# A minibinder against a bacterial DinB-like protein

The binder covered a largely positively charged surface of a bacterial DinB-like domain-containing protein. This surface combined an arginine-rich loop, a helix bearing a tryptophan and more arginines, and a neighbouring loop with small and polar side chains. All structures and binding effects described here were computed, not measured.

Target sequence: MDARIQLLLQVFDQAYTAPSWHGTPLRGAIRGVSARQALWRPGKNRHSIWDLVLHTAYWKCIVRRRLLRDPGISFPRAGANWPQLPMVKNEAAWRRDRALLENEHRLLRGAIARLDPRELRRRAWRSRWPVDTQVYGIASHDLYHAGQIQLLKRLMRR

Starting binder sequence: SKEEEIEAIVAKIFRLLKNSGLDKAEKRKIKRQVKAAAGAGDLAALRKLLDIAYKNSDLIYDD

The predicted pose of the binder on its target:
Amino acid sequence: MDARIQLLLQVFDQAYTAPSWHGTPLRGAIRGVSARQALWRPGKNRHSIWDLVLHTAYWKCIVRRRLLRDPGISFPRAGANWPQLPMVKNEAAWRRDRALLENEHRLLRGAIARLDPRELRRRAWRSRWPVDTQVYGIASHDLYHAGQIQLLKRLMRR
Amino acid sequence: SKEEEIEAIVAKIFRLLKNSGLDKAEKRKIKRQVKAAAGAGDLAALRKLLDIAYKNSDLIYDD
Repeated sequence: MDARIQLLLQVFDQAYTAPSWHGTPLRGAIRGVSARQALWRPGKNRHSIWDLVLHTAYWKCIVRRRLLRDPGISFPRAGANWPQLPMVKNEAAWRRDRALLENEHRLLRGAIARLDPRELRRRAWRSRWPVDTQVYGIASHDLYHAGQIQLLKRLMRR
Repeated sequence: SKEEEIEAIVAKIFRLLKNSGLDKAEKRKIKRQVKAAAGAGDLAALRKLLDIAYKNSDLIYDD
């Protein structure tokens, strides 16, 4: 496997679940959060942890769509950017949406592993940014929201 | 209000298109559809157009 692809996979994994020196990755931030906690909002019109889980899953799907150049790929929840929460907001629904995030991460990882290294600096399909920027950008997006989730967990315990 | 929601969605679509890799002809077509839906007060059509804009934009809103 090309060293550039290996580096991108390492960054991608460390942002989500793999051990790293830079703090709690996204999956770690979500661990142990109940559906009730995931629904908590710090104020009117502010996003919950459940919103962030669907938001991060959505963008992994969109990046995968771009890497595979497949207009048929779509996210299985309604609403762009901030998908709608399920009608019934129980523990089973929360588990399904966490599993959705896990699955989108896994599918995107497969797409990254199969990238042609010669395409890494070329513009991604329907993007102004290079392919490698899409990849390390989505990893950075995981860490960005992992930080928000850790803060939300502290705010709800006040 | 409904008018404020329409204006907000329209503005968001235009920002997403500005940060898109779509060509000018595709952007013009979507902009025409946005203006028609806004003029008709058709929020459902605007939300579908917002979905299209997000799928084709580099800009992620964290609002």

The 63-residue binder had three helices and a tail. The end of helix 1, the following loop and helix 2 faced target R126 and R128. Helix 3 and the tail reached target W59, R65, R66, A80, N81 and the stretch from R126 to W129. Each round mutated the best design so far and was compared with it.

## The tail and the end of helix 3

Round 1 made I60->H in the binder's tail, where the isoleucine had rested against target W59. Predicted binding was stronger, and the mutation was kept. The histidine found no lasting partner. Binder D58 gained a hydrogen bond to target Q134 but lost its salt bridge and packing with R128, while the backbone of binder K55 bonded to target R66. The benefit may have come from the tail settling differently.

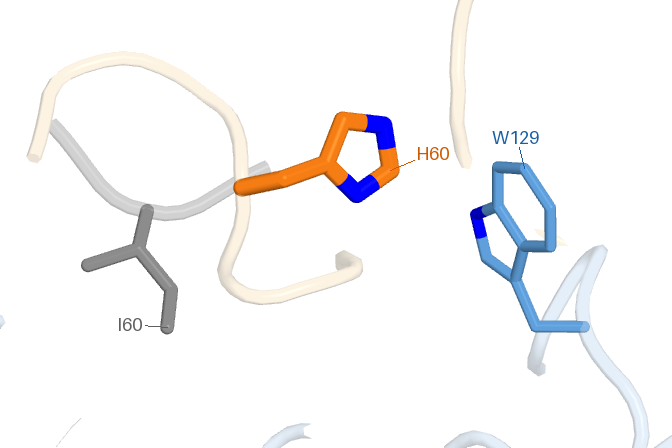
I60->H near target W129, with the old binder overlaid on the new pose, the old side chain in gray, the new one in orange and target residues in blue. Dashes in these pictures mark polar contacts in a single prediction; the text goes by what most predictions agree on, which may be fewer bonds.

Round 2 combined G21->Q/Y54->L. Binder G21, in the loop after helix 1, had shared a backbone hydrogen bond with target R126. Binder Y54, in helix 3, had lain against target W59, A80 and N81 and hydrogen-bonded to N81. Predicted binding was much weaker, with no reliable bound arrangement. Glycine allows backbone angles that glutamine disfavors, and leucine lacks tyrosine's ring and hydroxyl, so either could have been responsible.

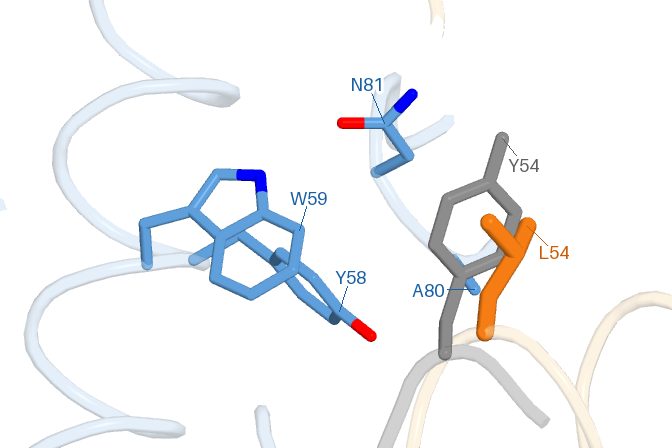
Y54->L beside target Y58, W59, A80 and N81.

In round 3, N56->S/D62->T changed a helix 3 residue that had grazed target R65, R66 and R126 and a tail residue that had grazed N81. The pair greatly weakened predicted binding and left the binder's placement uncertain. Such light contacts did not explain the loss, although removing a negative charge near this basic surface may have contributed.

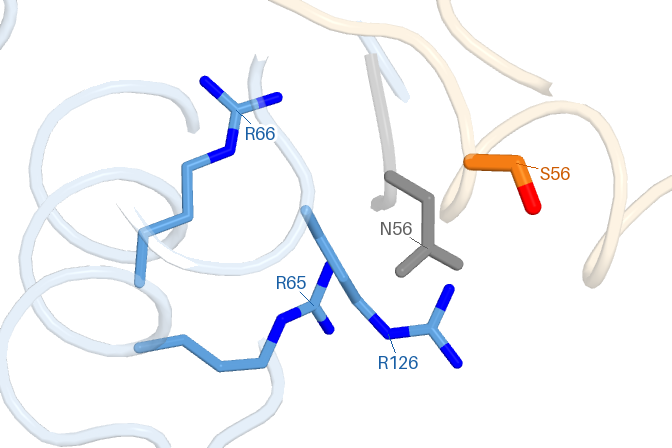
N56->S with target R65, R66 and R126.

## The binder residues around target R126 and R128

Round 4 tried L22->Y in the binder loop, where the leucine had packed against target R126. Predicted binding fell sharply, and no convincing complex emerged. The larger ring may not have fitted where an aliphatic side chain had met the arginine.

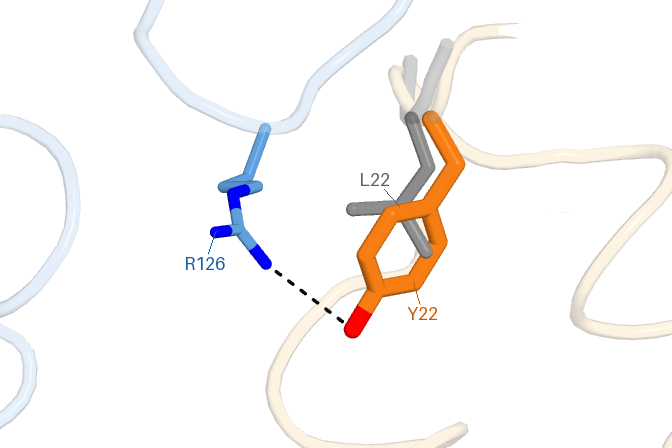
L22->Y next to target R126.

Round 5 changed the same leucine along with a helix 1 phenylalanine that had no steady target contact, giving F14->E/L22->I. Predicted binding was stronger, and both mutations were carried forward. Binder I22 still leaned on target R126, E14 stayed out of contact, and binder D51 picked up packing with target A80. Isoleucine may have preserved a compact fit while glutamate complemented the target's charge from a distance, but their effects were not separated.

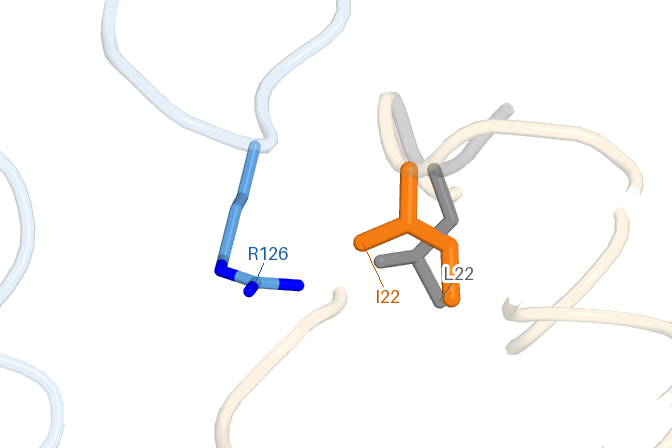
L22->I next to target R126.

N19->I/G21->N followed in round 6. Binder N19, in helix 1, had hydrogen-bonded to target R128, and G21 had held its backbone bond to R126. This design was predicted to bind far more weakly and had no dependable pose. Isoleucine cannot make a side-chain hydrogen bond, and the loop may have needed glycine's flexibility or small size.

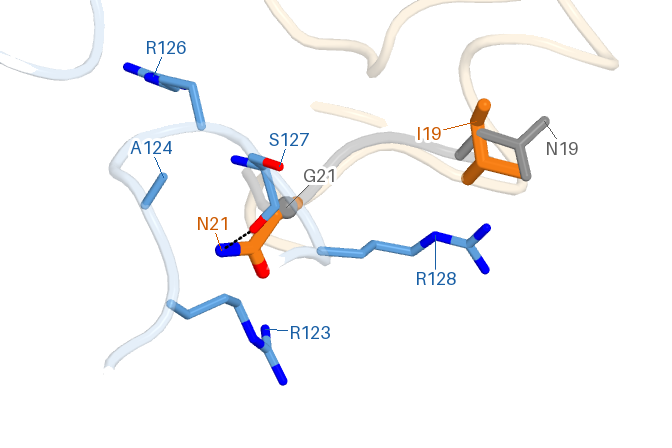
N19->I/G21->N beside target R123, A124, R126, S127 and R128.

Round 7 introduced N56->W/D58->Y. Binder N56 had hydrogen-bonded to target R126. Binder D58, in the tail, had formed a salt bridge with target R66, hydrogen-bonded to S127, Q134 and the R128 backbone, and packed against S127 and W129. Predicted binding was much weaker, and the binder could not be placed with confidence. Bulky aromatic groups probably suited this close polar network poorly, and the charge pairing with R66 was no longer possible.

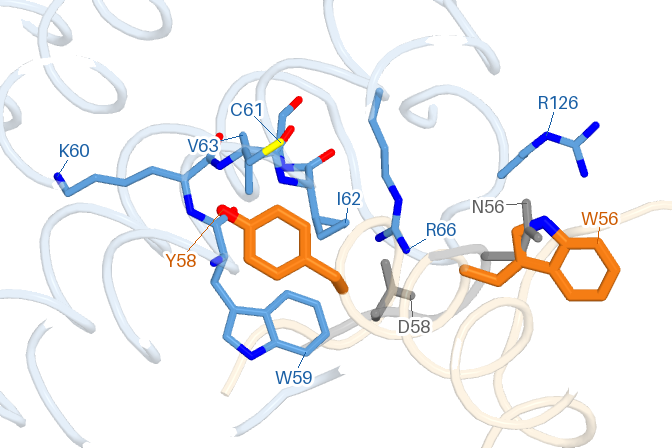
N56->W/D58->Y overlaid on the earlier design's pose, with target residues including W59, I62, R66 and R126.

## Helical positions at and beyond the interface edge

Round 8 made A44->E at a helix 3 position with no lasting target contact. Predicted binding was essentially unchanged, and the mutation was not kept. The glutamate also stayed clear of the target, suggesting that extra negative charge did not help at just any position.

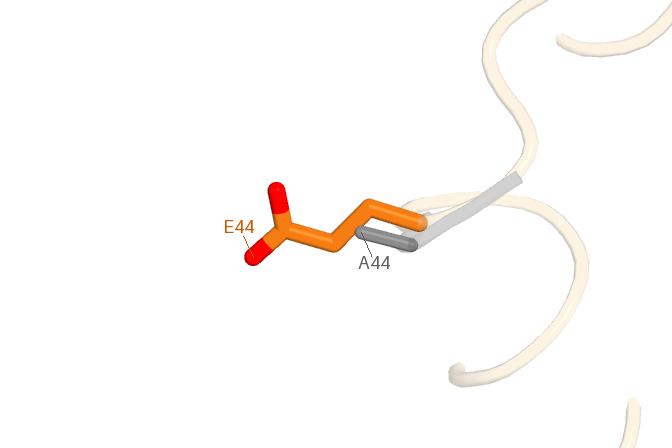
A44->E, with no target residue close enough to draw.

K18->S, in round 9, replaced a helix 1 lysine that had only brushed target R128. Much weaker predicted binding resulted, without a trustworthy pose. The contacts did not account for this, though serine's lower helix propensity could have unsettled the end of the helix.

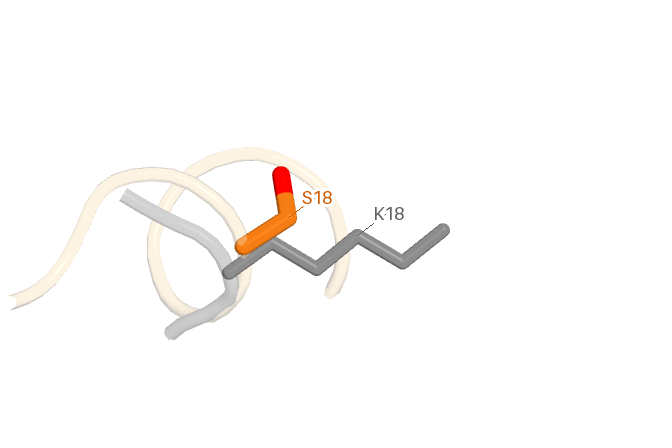
K18->S, with no target residue within drawing range.

Round 10 made V10->T/L16->A at two helix 1 positions, neither in steady contact with the target. Predicted binding was much stronger, and this became the best design so far. The new residues also stayed off the target, but the backbone of binder K18 gained a hydrogen bond to target R128. Binder N19 lost its bond to R128, D51 its packing on target A80, and Y54 its bond to target N81. These shifts did not explain so large a gain, which may have reflected a change in how helix 1 sat within the binder.

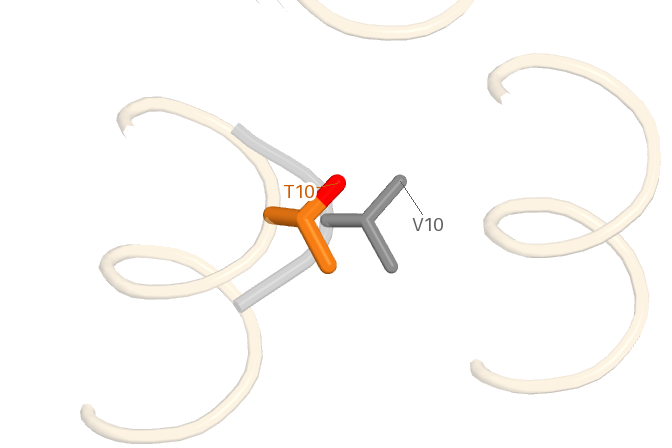
V10->T, with no target residue near enough to show.

## The patch around target W59

Round 11 tested Y54->H/Y61->H. Binder Y54 had packed against target W59, A80 and N81, while Y61, in the tail, had lightly touched target Y144. Predicted binding was weaker. Binder H54 kept A80 and N81 but lost W59. Binder H61 hydrogen-bonded to target H141 and H145 and rested against Y144 and H145. One reading is that the new tail contacts could not make up for a smaller ring at position 54.

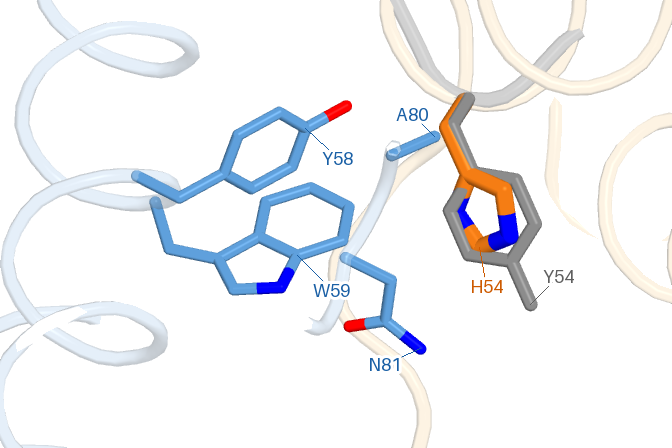
Y54->H beside target Y58, W59, A80 and N81.

Round 12 paired the same tyrosine mutation with its neighbour, as Y54->H/K55->R. The backbone of binder K55 had hydrogen-bonded to target R65. This time predicted binding was far weaker. Binder H54 again missed target W59, and R55 only skimmed target Y58, I62, R65 and R66, although binder N19 regained its bond to target R128. The repeated loss of W59 packing suggested that it mattered, but H54 was never tested alone.

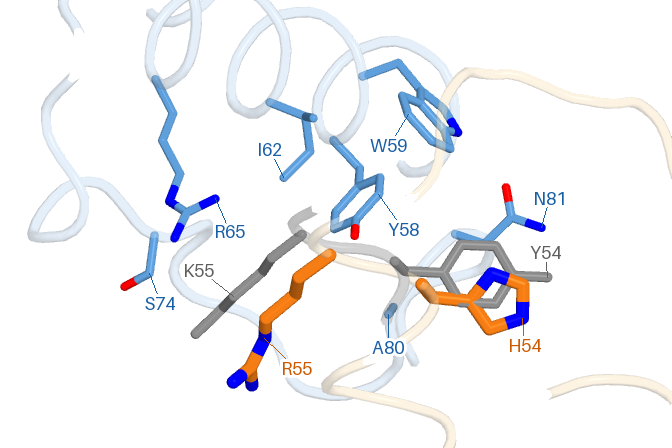
Y54->H/K55->R with target residues including W59, I62, R65, A80 and N81.

## Charged and polar contacts with the target's arginines

Round 13 exchanged an amide and an acid with N56->D/D58->N. Binder N56 had bonded to target R126, and D58 had linked target R66, S127, R128, W129 and Q134. Predicted binding dropped steeply, and no credible pose remained. Net charge was the same and sizes were similar, so the location of the carboxylate probably mattered.

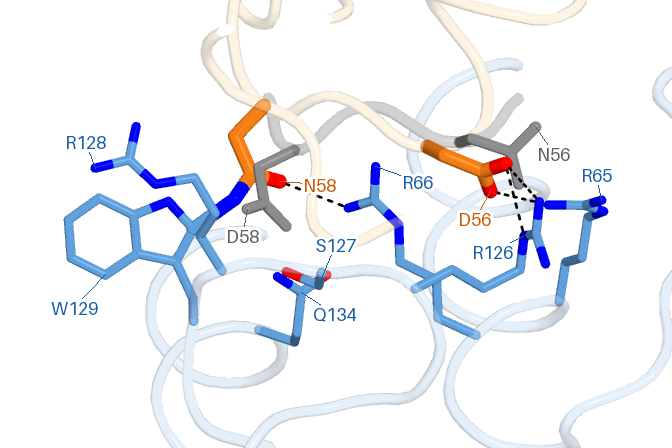
N56->D/D58->N among target R65, R66, R126 to W129 and Q134.

Round 14 shortened two side chains with E26->D/L50->V. Binder E26, in helix 2, had formed a salt bridge with target R126, and L50, in helix 3, had just reached target A80. The result was much weaker predicted binding and an uncertain placement. Aspartate may have been too short to reach R126, or valine may have disturbed helix 3.

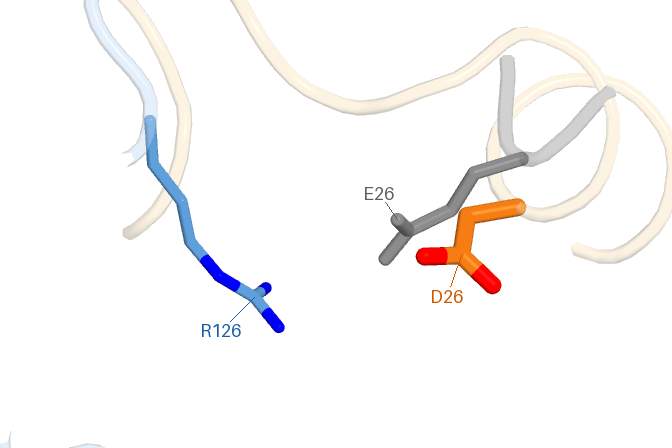
E26->D near target R126.

In round 15, K18->E/S57->N altered binder residues whose backbones had hydrogen-bonded to target R128 and R66, respectively. Predicted binding was far weaker, with no well-defined complex. Backbone bonds can survive a side-chain change, so the cause was unclear, though a shift in local shape was possible.

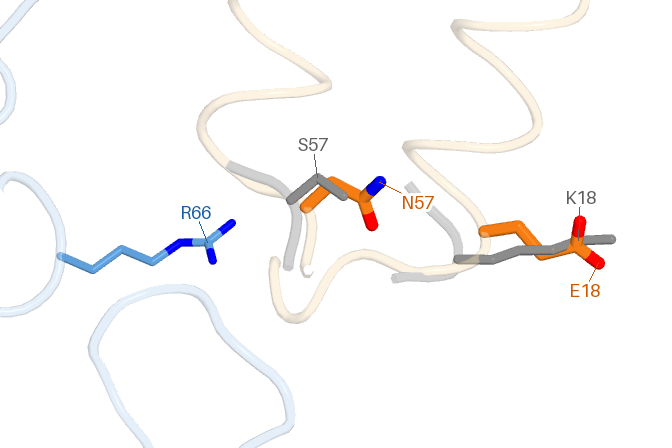
K18->E/S57->N, with target R66 drawn.

Round 16 made E26->A/Y54->E, changing both the binder's salt-bridge partner for target R126 and the ring that had covered target W59, A80 and N81. Predicted binding weakened greatly, and the pose was unreliable. Alanine cannot pair with arginine, and glutamate offers little surface to a tryptophan, so both may have contributed.

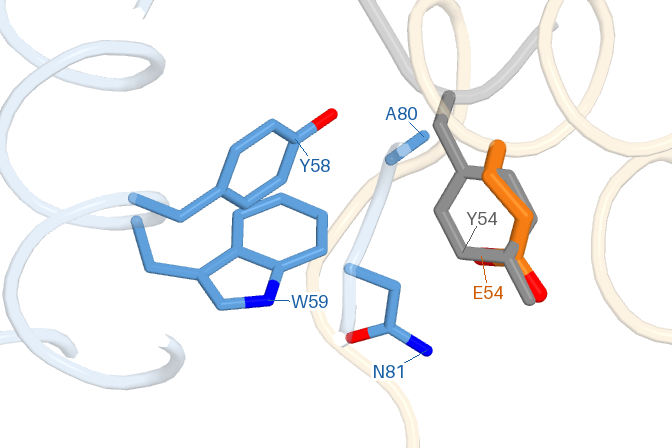
Y54->E beside target Y58, W59, A80 and N81.

Round 17 used E26->R alone, at the binder glutamate that had paired with target R126. Predicted binding was much weaker, with no secure placement. Reversing the charge probably turned attraction into repulsion, consistent with the other variants at this position, which had shortened or removed the acidic side chain.

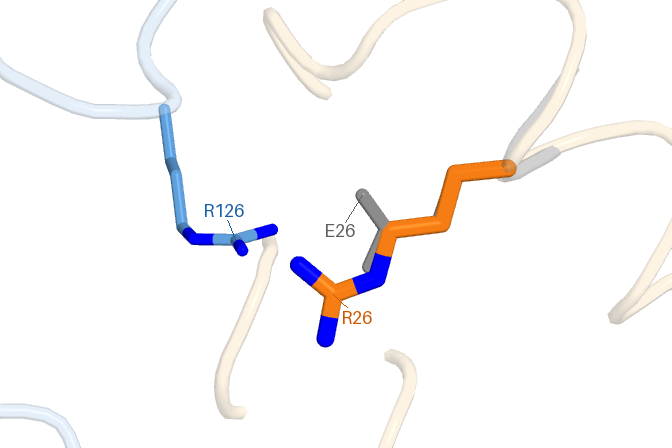
E26->R overlaid on the earlier design's pose near target R126.

## The best design and what the target wants

The best design overall came from round 10 and carried V10->T/F14->E/L16->A/L22->I/I60->H. It had a confidently modelled interface and much stronger predicted binding than the start.

Best binder sequence: SKEEEIEAITAKIERALKNSGIDKAEKRKIKRQVKAAAGAGDLAALRKLLDIAYKNSDLHYDD

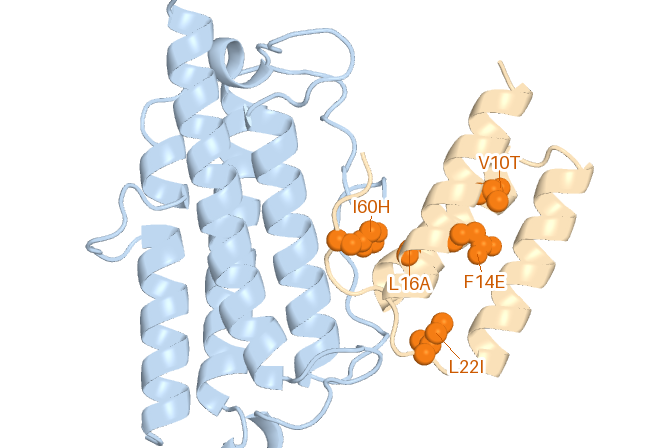
The whole final complex, with the target in pale blue, the binder in pale orange and side chains that differ from the start as orange spheres.

The predictions favored precisely placed acids against this target's arginines, with binder E26 facing R126 and binder D58 facing R66 and the loop from S127 to W129. Target R126 was also met by a compact aliphatic residue at binder position 22, glycine at 21 and asparagine at 56. The patch of target W59, A80 and N81 appeared to prefer tyrosine at binder position 54, with binder L59 also covering target W59 and H141. Binder K18, K55 and S57 supplied backbone hydrogen bonds and were best left unchanged. Many of these preferences rested on paired mutations and remain inferences.

The predictions argued against a large ring at binder position 22, a positive charge at 26, serine at 18, and bulky groups or a relocated charge at 56 and 58. They favored keeping the central contacts while adjusting the tail and the parts of helix 1 that did not touch the target.